A minibinder against a bacterial polyketide cyclase/dehydrase

An alanine in a surface loop is the most distinctive residue of this site on a bacterial polyketide cyclase/dehydrase. It offers only a methyl group, yet several side chains of the starting design, a 94-residue minibinder, gather around it. All structures here are computed rather than measured, and each change in binding reflects how a predictive model judges that variant's interface.

Target sequence: MAKVTISSVIDAPVEKVWARIRDFNGLPGWHPRMVESHIEDGNDAGTIGCVRNFQLASGARIREKLLDFSDDNFLISYSILETPQPLTNHKATLQLRRVTDGDRTYAEWTANFDAAPEEADKLAEGMGANVFQGGFNALKSHFAGQS

Starting binder sequence: GLTKKEAVARVKEFDRENKEKYGVELNLGAAEQLNPEMLAYAITAYAYKVIKKAKTESEKKSIREFFLEILRELAEKYPDIDFDIEAVEKLLNQ

Co-folded model of the target and the binder:
Amino acid sequence: MAKVTISSVIDAPVEKVWARIRDFNGLPGWHPRMVESHIEDGNDAGTIGCVRNFQLASGARIREKLLDFSDDNFLISYSILETPQPLTNHKATLQLRRVTDGDRTYAEWTANFDAAPEEADKLAEGMGANVFQGGFNALKSHFAGQS
Amino acid sequence: GLTKKEAVARVKEFDRENKEKYGVELNLGAAEQLNPEMLAYAITAYAYKVIKKAKTESEKKSIREFFLEILRELAEKYPDIDFDIEAVEKLLNQ
């Protein structure tokens, strides 16, 4: 079992950051590697059990099931149903919390998954750097340079 | 071939000239600071979104050719990156 956790502080109020990321189908609007997304079968993106089907800039297509959602706790949890990567039993959580000092946002993105020992570290490193940190960097840039 | 800095400069110039027309936010994040692979995919994602906002096939073709040239030059400069230019060409032609 492999685990990856990336955390960051974004210089914006938690409500503003959450408003930008809370849409389960909204990855392409804020994440720099995601190009297109839809929710399968016409389901609402907030419905537990709905599946986002999205495409990366690499051309890869991934399907993910929404497991948990809370506006009160600024939390999204999901699992990968289908991916070209050699991993199984994936679960991830993206959660925000208020940093009262300066009214900023603490963000934490964690995933657990199974993979062959020779794959596990590379997959965890890539997920952390390309997806989790890459997404947080784009959020930081958005709130720092946008109005 | 283009360095990361040169590729970013080309994309930023495009954004300055076209931001109001297409309404797409350029956000490379820290990708230009990380590695050429991440930069290439961030440029691809931006290009994809701009192409989808273009109204004519001629406009889409012009935008596609502009970004594919940047991406090919970047890949030529950094030949060891895990960047599939053929898959990206297919994606941008969708």

The alanine is the target's Ala57, and the binder meets it with Tyr41 and Thr44 from its second helix and Leu91 from its fourth. The second helix also brings Met38 to target Asn130, Tyr48 to target Val35 and Lys49 to target Pro28, while a binder loop presents Glu25 and Asn27 to helical parts of the target. Each variant is compared with the parent sequence, the best design up to that point.

Glu25Tyr, in the binder loop, gives a large predicted loss. The glutamate forms a salt bridge with target Arg20 and a hydrogen bond with target His142. Tyrosine keeps the hydrogen bond but has no charge to offer the arginine, which probably accounts for much of the loss. Binder Asn27 also leaves target Ala138 and bonds to the backbone of target Trp30.

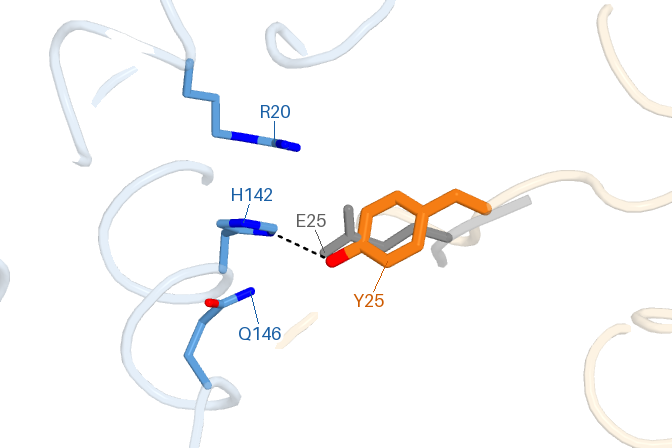
Glu25Tyr beside target Arg20 and His142, with the old side chain in gray, the new one in orange and target residues in blue. These views use one predicted model apiece and draw its polar contacts as dashes; only those that persist from model to model count as bonds in the text.

With Glu25Asp and Val88Ile, computed binding falls sharply. Aspartate retains the charge but is one methylene shorter, and it holds neither Arg20 nor His142 of the target. Ile88, in the fourth helix, gains contact with target Ser58. The mutations are not separated, but position 25 seems to need reach as well as charge.

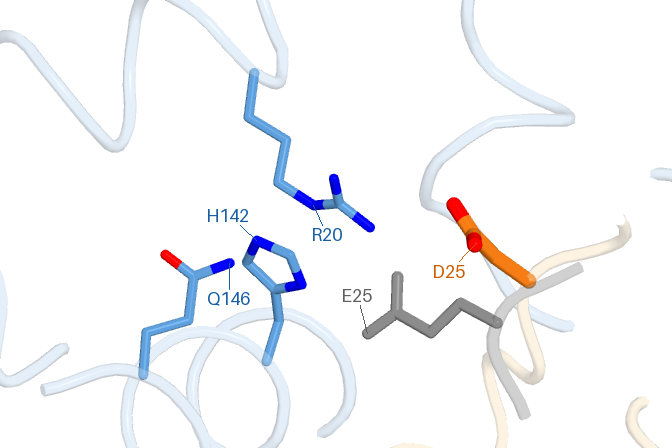
Glu25Asp with target Arg20, His142 and Gln146.

The combination of Gly29Ser, Met38Gln, Thr44Met and Gln94Ser is expected to reduce affinity greatly. Gln38 hydrogen-bonds to target Asn130, Met44 still rests against target Ala57, and Ser29 and Ser94 give up only faint contacts. Binder Asn27 loses its bond to the backbone of target Ala138. These modest changes do not identify a cause.

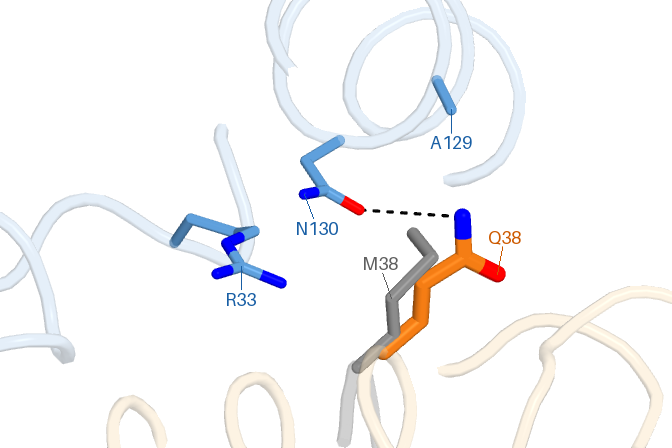
Met38Gln with target Arg33, Ala129 and Asn130.

For Thr44Glu, the predicted effect is strongly negative, and the binder can no longer be placed reliably. Threonine lies against target Ala57, whose methyl group cannot compensate a carboxylate for the water it sheds. Burying a charge there is the likely problem.

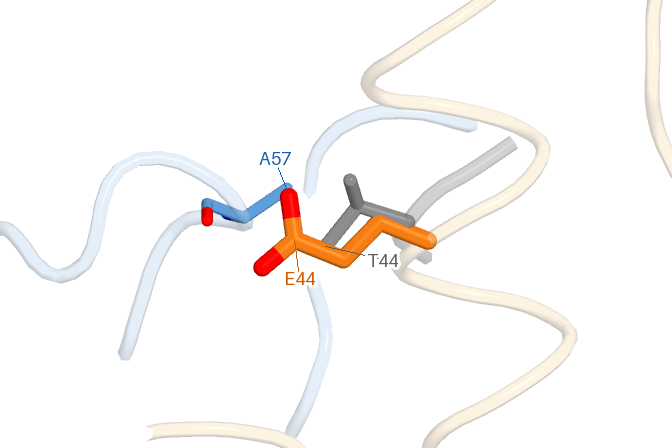
Thr44Glu next to target Ala57.

Leu91Lys brings a large predicted loss, with no dependable model of the complex. In the parent sequence, this leucine covers target Val35, Gln55 and Ala57. A branched hydrocarbon suits that largely nonpolar surface, whereas a flexible, charged lysine presumably favors solvent.

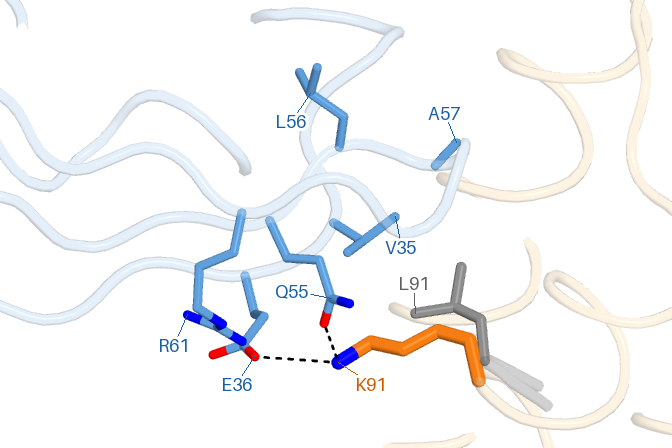
Leu91Lys among target Val35, Gln55 and Ala57.

Computed binding goes down with Tyr48His. Both rings touch target Val35, but in the variant the neighboring binder Lys49 no longer lies against target Pro28. The smaller, more polar imidazole may be a poorer cover for the valine.

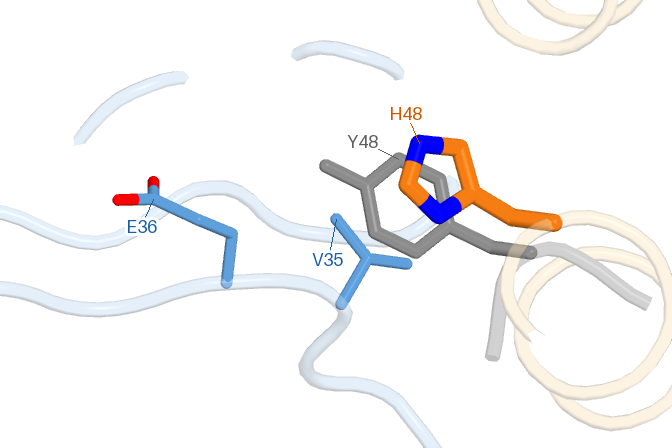
Tyr48His beside target Val35 and Glu36.

Together, Glu25Lys, Met38Gly, Tyr41Met and Ala45Val are expected to reduce affinity severely, and the binding mode becomes uncertain. The variant reverses the charge facing target Arg20, removes the side chain at target Asn130, and takes away the ring that spans target Arg33, Ala57 and Ser58. It also enlarges Ala45, which skims the target from the second helix. Any of these could contribute.

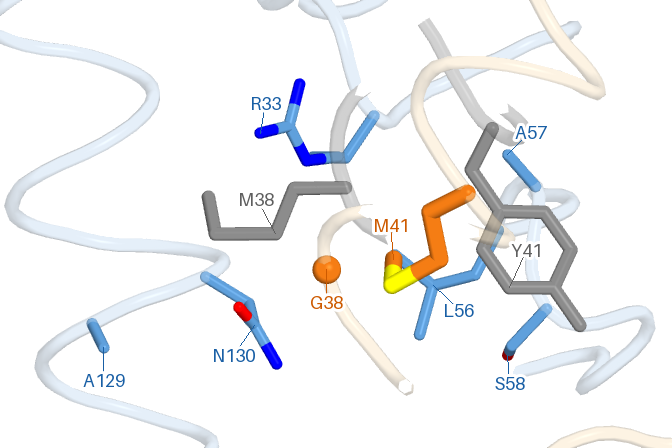
Tyr41Met and Met38Gly with target Arg33, Ala57, Ser58 and Asn130.

Met38Gln alone gives a predicted gain. Methionine merely leans on target Asn130, whereas glutamine, of similar length, forms a hydrogen bond with it. Matching an amide to an amide plausibly suits this polar spot. The result also suggests that the earlier variant containing Gln38 suffered from its other mutations. Gln38 enters the parent sequence.

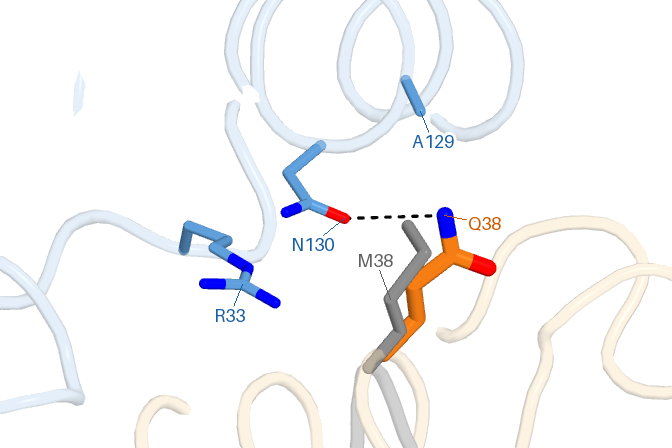
Met38Gln near target Asn130, Ala129 and Arg33.

The predicted effect of Asn27Pro with Gln38Asp is strongly negative. Asp38 exchanges target Asn130 for a salt bridge with target Arg33 and a hydrogen bond with target Asn137, while Pro27 loses asparagine's hold on target Ala138. The binder shifts and its loop finds new contacts, but Glu25, Tyr41 and Lys49 part from target His142, Ser58 and the Met34 backbone, respectively. A new salt bridge need not compensate for established contacts lost elsewhere.

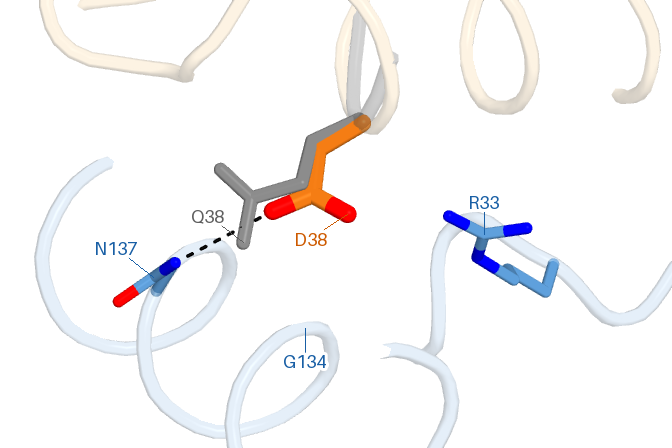
Gln38Asp with target Arg33 and Asn137, the old binder being laid onto the new pose.

Ala30Met and Ala42Thr together are expected to enhance affinity. In the binder loop, Ala30 only grazes target Ser141, but the longer methionine lies against target Asn137. Thr42, in the second helix, remains as marginal to target Pro32 as alanine was. The added contact makes Met30 the more obvious explanation, although neither mutation is tested alone. Both are carried forward.

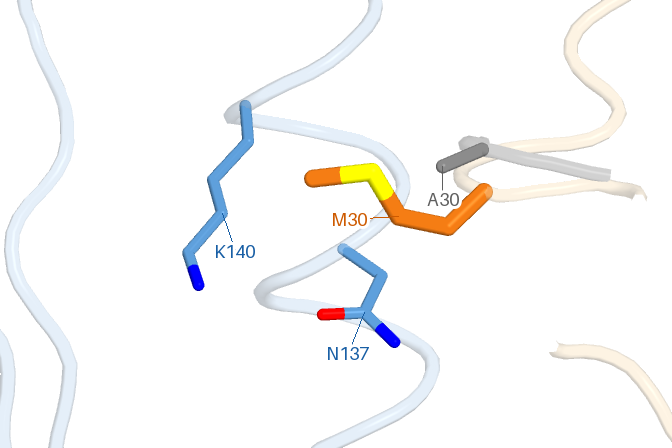
Ala30Met alongside target Asn137 and Lys140.

With Gly29Ile, Tyr41Phe, Ala45Ile and Leu91Ser, computed binding drops steeply, and no trustworthy arrangement emerges. Gly29 and Ala45 sit close to the target and may lack room for isoleucine. Meanwhile, Tyr41 loses its hydroxyl and Leu91 its nonpolar bulk, both beside target Ala57. The individual costs cannot be separated.

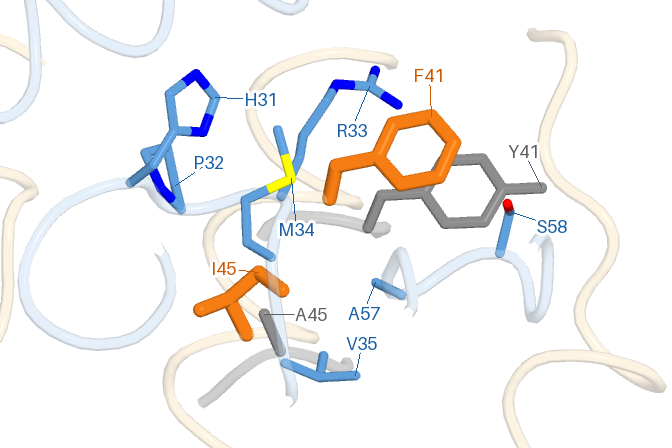
Ala45Ile and Tyr41Phe facing target residues His31 to Val35, Ala57 and Ser58.

Lys19Arg leaves computed binding essentially unchanged. Neither side chain makes a lasting contact with the target from this position in the first helix, and the charge is conserved. Binder Met30 slips from target Asn137 without evident cost, a caution against leaning too heavily on that contact. The parent sequence keeps Lys19.

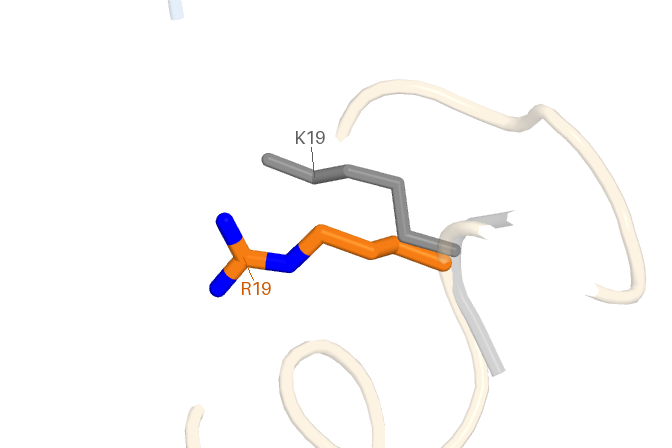
Lys19Arg, with no target residue near enough to be drawn.

The set Lys12Arg, Leu34Met, Ser58Glu and Ala87Lys yields a predicted gain. From the first helix, Arg12 hydrogen-bonds to the backbone of Ser147, the target's last residue, which lysine did not engage. Binder Gly29 also makes a backbone-to-backbone bond with Ser147, and binder Asn27 gains contact with target Pro32 while losing its bond to target Ala138. Binder Met34 and Glu58 have no stable target contact, and Lys87 only brushes target Ser58. Securing the target's tail may explain the gain, but no one mutation can be credited. All four join the parent sequence.

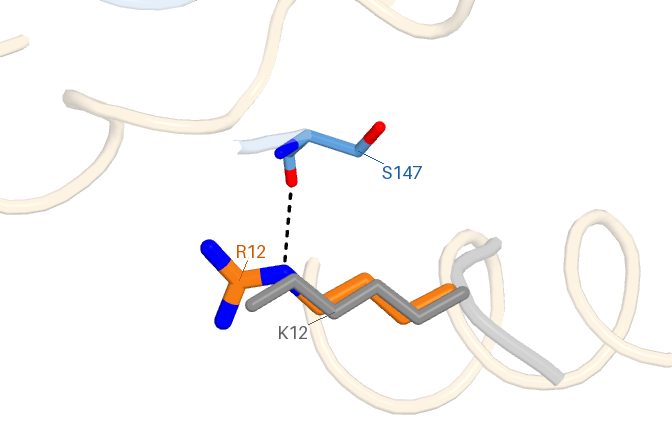
Lys12Arg with target Ser147.

Ala45Val with Lys49Leu produces a large predicted loss and leaves the binder's placement unresolved. In the parent sequence, Lys49 donates hydrogen bonds to the backbone of target Pro28 and Met34, which leucine's side chain cannot do. Valine may also crowd the space that Ala45 occupies beside target Pro32, Arg33, Val35 and Ala57.

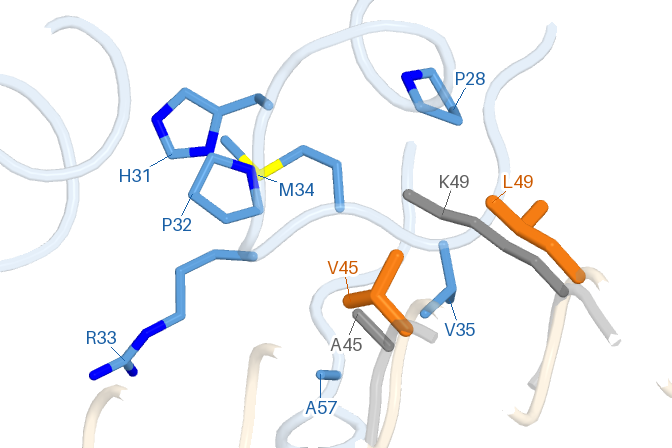
Ala45Val and Lys49Leu with target Pro28, Pro32, Met34, Val35 and Ala57.

Met34Asp in the binder loop sends computed binding far down. Neither residue has a lasting target contact, so the effect appears indirect. Binder Arg12 and Gly29 release target Ser147, and Asn27 leaves target Ala138, although binder Glu32 gains a hydrogen bond to target Asn137. Since leucine and methionine both serve at this position, a nonpolar side chain may help hold the loop in shape.

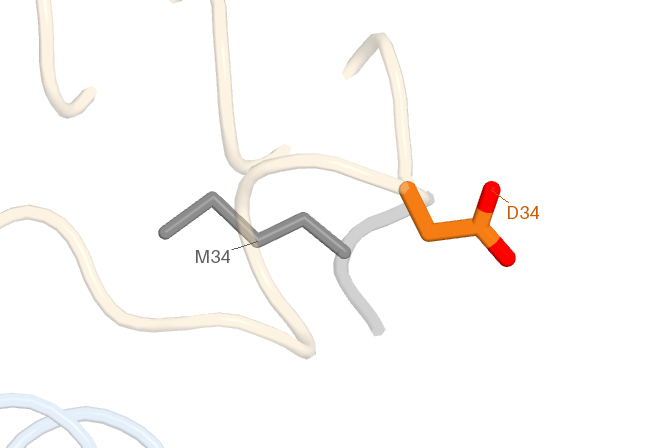
Met34Asp in the binder, with no target residue within drawing range.

Leu26Phe is expected to reduce affinity substantially. Leucine lies at the fringe of target Ser147, and phenylalanine makes no persistent target contact. Binder Arg12 loses its bond to Ser147, Glu25 its close packing with target His142, and Asn27 its contact with target Pro32, while Gly29 gains a bond to target Ser141. The larger ring probably disturbs the loop.

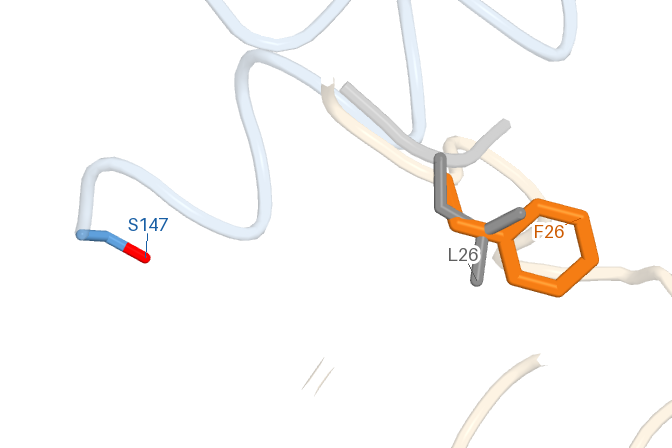
Leu26Phe near target Ser147.

For Leu26Phe, Met30Ile, Tyr48Phe and Lys49Phe together, the predicted effect is strongly negative, with no credible docking. Leu26Phe is already costly alone. In addition, the variant shortens the side chain lying along target Asn137 and Lys140, removes the hydroxyl from the ring beside target Val35 and Glu36, and eliminates the lysine that bonds to the target backbone. The result says little about any one of these additions.

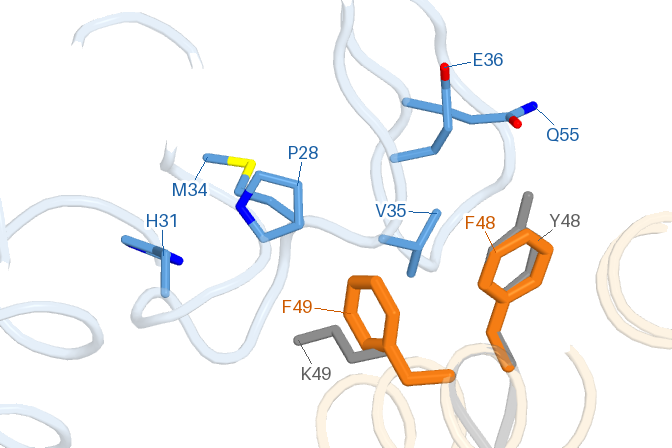
Lys49Phe and Tyr48Phe near target Pro28, Met34, Val35 and Glu36, with the variant laid onto the earlier design's pose.

Tyr41Gln with Lys49Phe gives a large predicted loss, and the complex cannot be modelled with confidence. Glutamine lacks the broad face that tyrosine presents to target Arg33, Ala57 and Ser58. Phenylalanine might cover target Pro28 but cannot replace lysine's hydrogen bonds. Both changes plausibly matter, though neither is isolated.

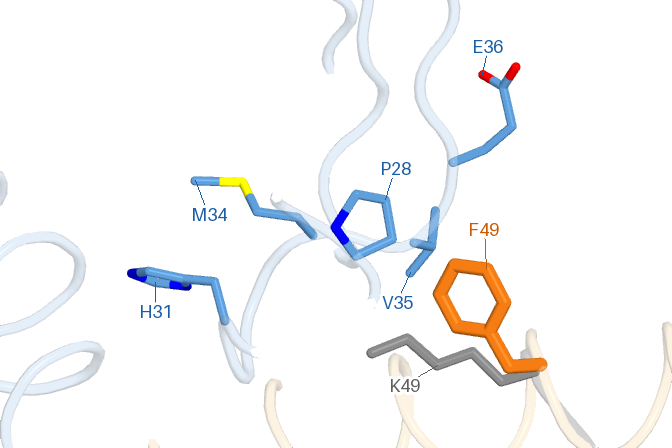
Lys49Phe near target Pro28, His31 and Met34, shown with the variant laid onto the earlier design's pose.

The best design overall carries Lys12Arg, Ala30Met, Leu34Met, Met38Gln, Ala42Thr, Ser58Glu and Ala87Lys. Its interface is modelled with confidence, and its predicted binding is far better than that of the starting design.

Final binder sequence: GLTKKEAVARVREFDRENKEKYGVELNLGMAEQMNPEQLAYTITAYAYKVIKKAKTEEEKKSIREFFLEILRELAEKYPDIDFDIEKVEKLLNQ

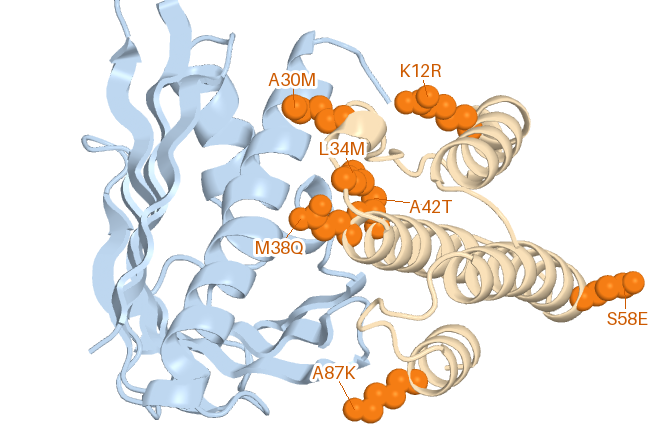
The final complex, with the target in pale blue, the binder in pale orange and side chains that differ from the start as orange spheres.

The predictions favor a binder that covers target Ala57 and Val35 with uncharged side chains, here Tyr41, Thr44, Tyr48 and Leu91. Around this center they favor polar groups of the right length: Glu25 for target Arg20 and His142, and Gln38 for target Asn130. On evidence from combined mutations only, they also favor Lys49 for the backbone of target Pro28 and Met34, Arg12 for target Ser147, Met30 along target Asn137 and Lys140, and small residues at binder positions 29 and 45. They argue against charge at binder positions 44 and 91, histidine at 48, and loss of the glutamate at 25. They also argue against a bulky ring at binder position 26 or an acid at 34, where side chains with little or no target contact appear to support the binding loop.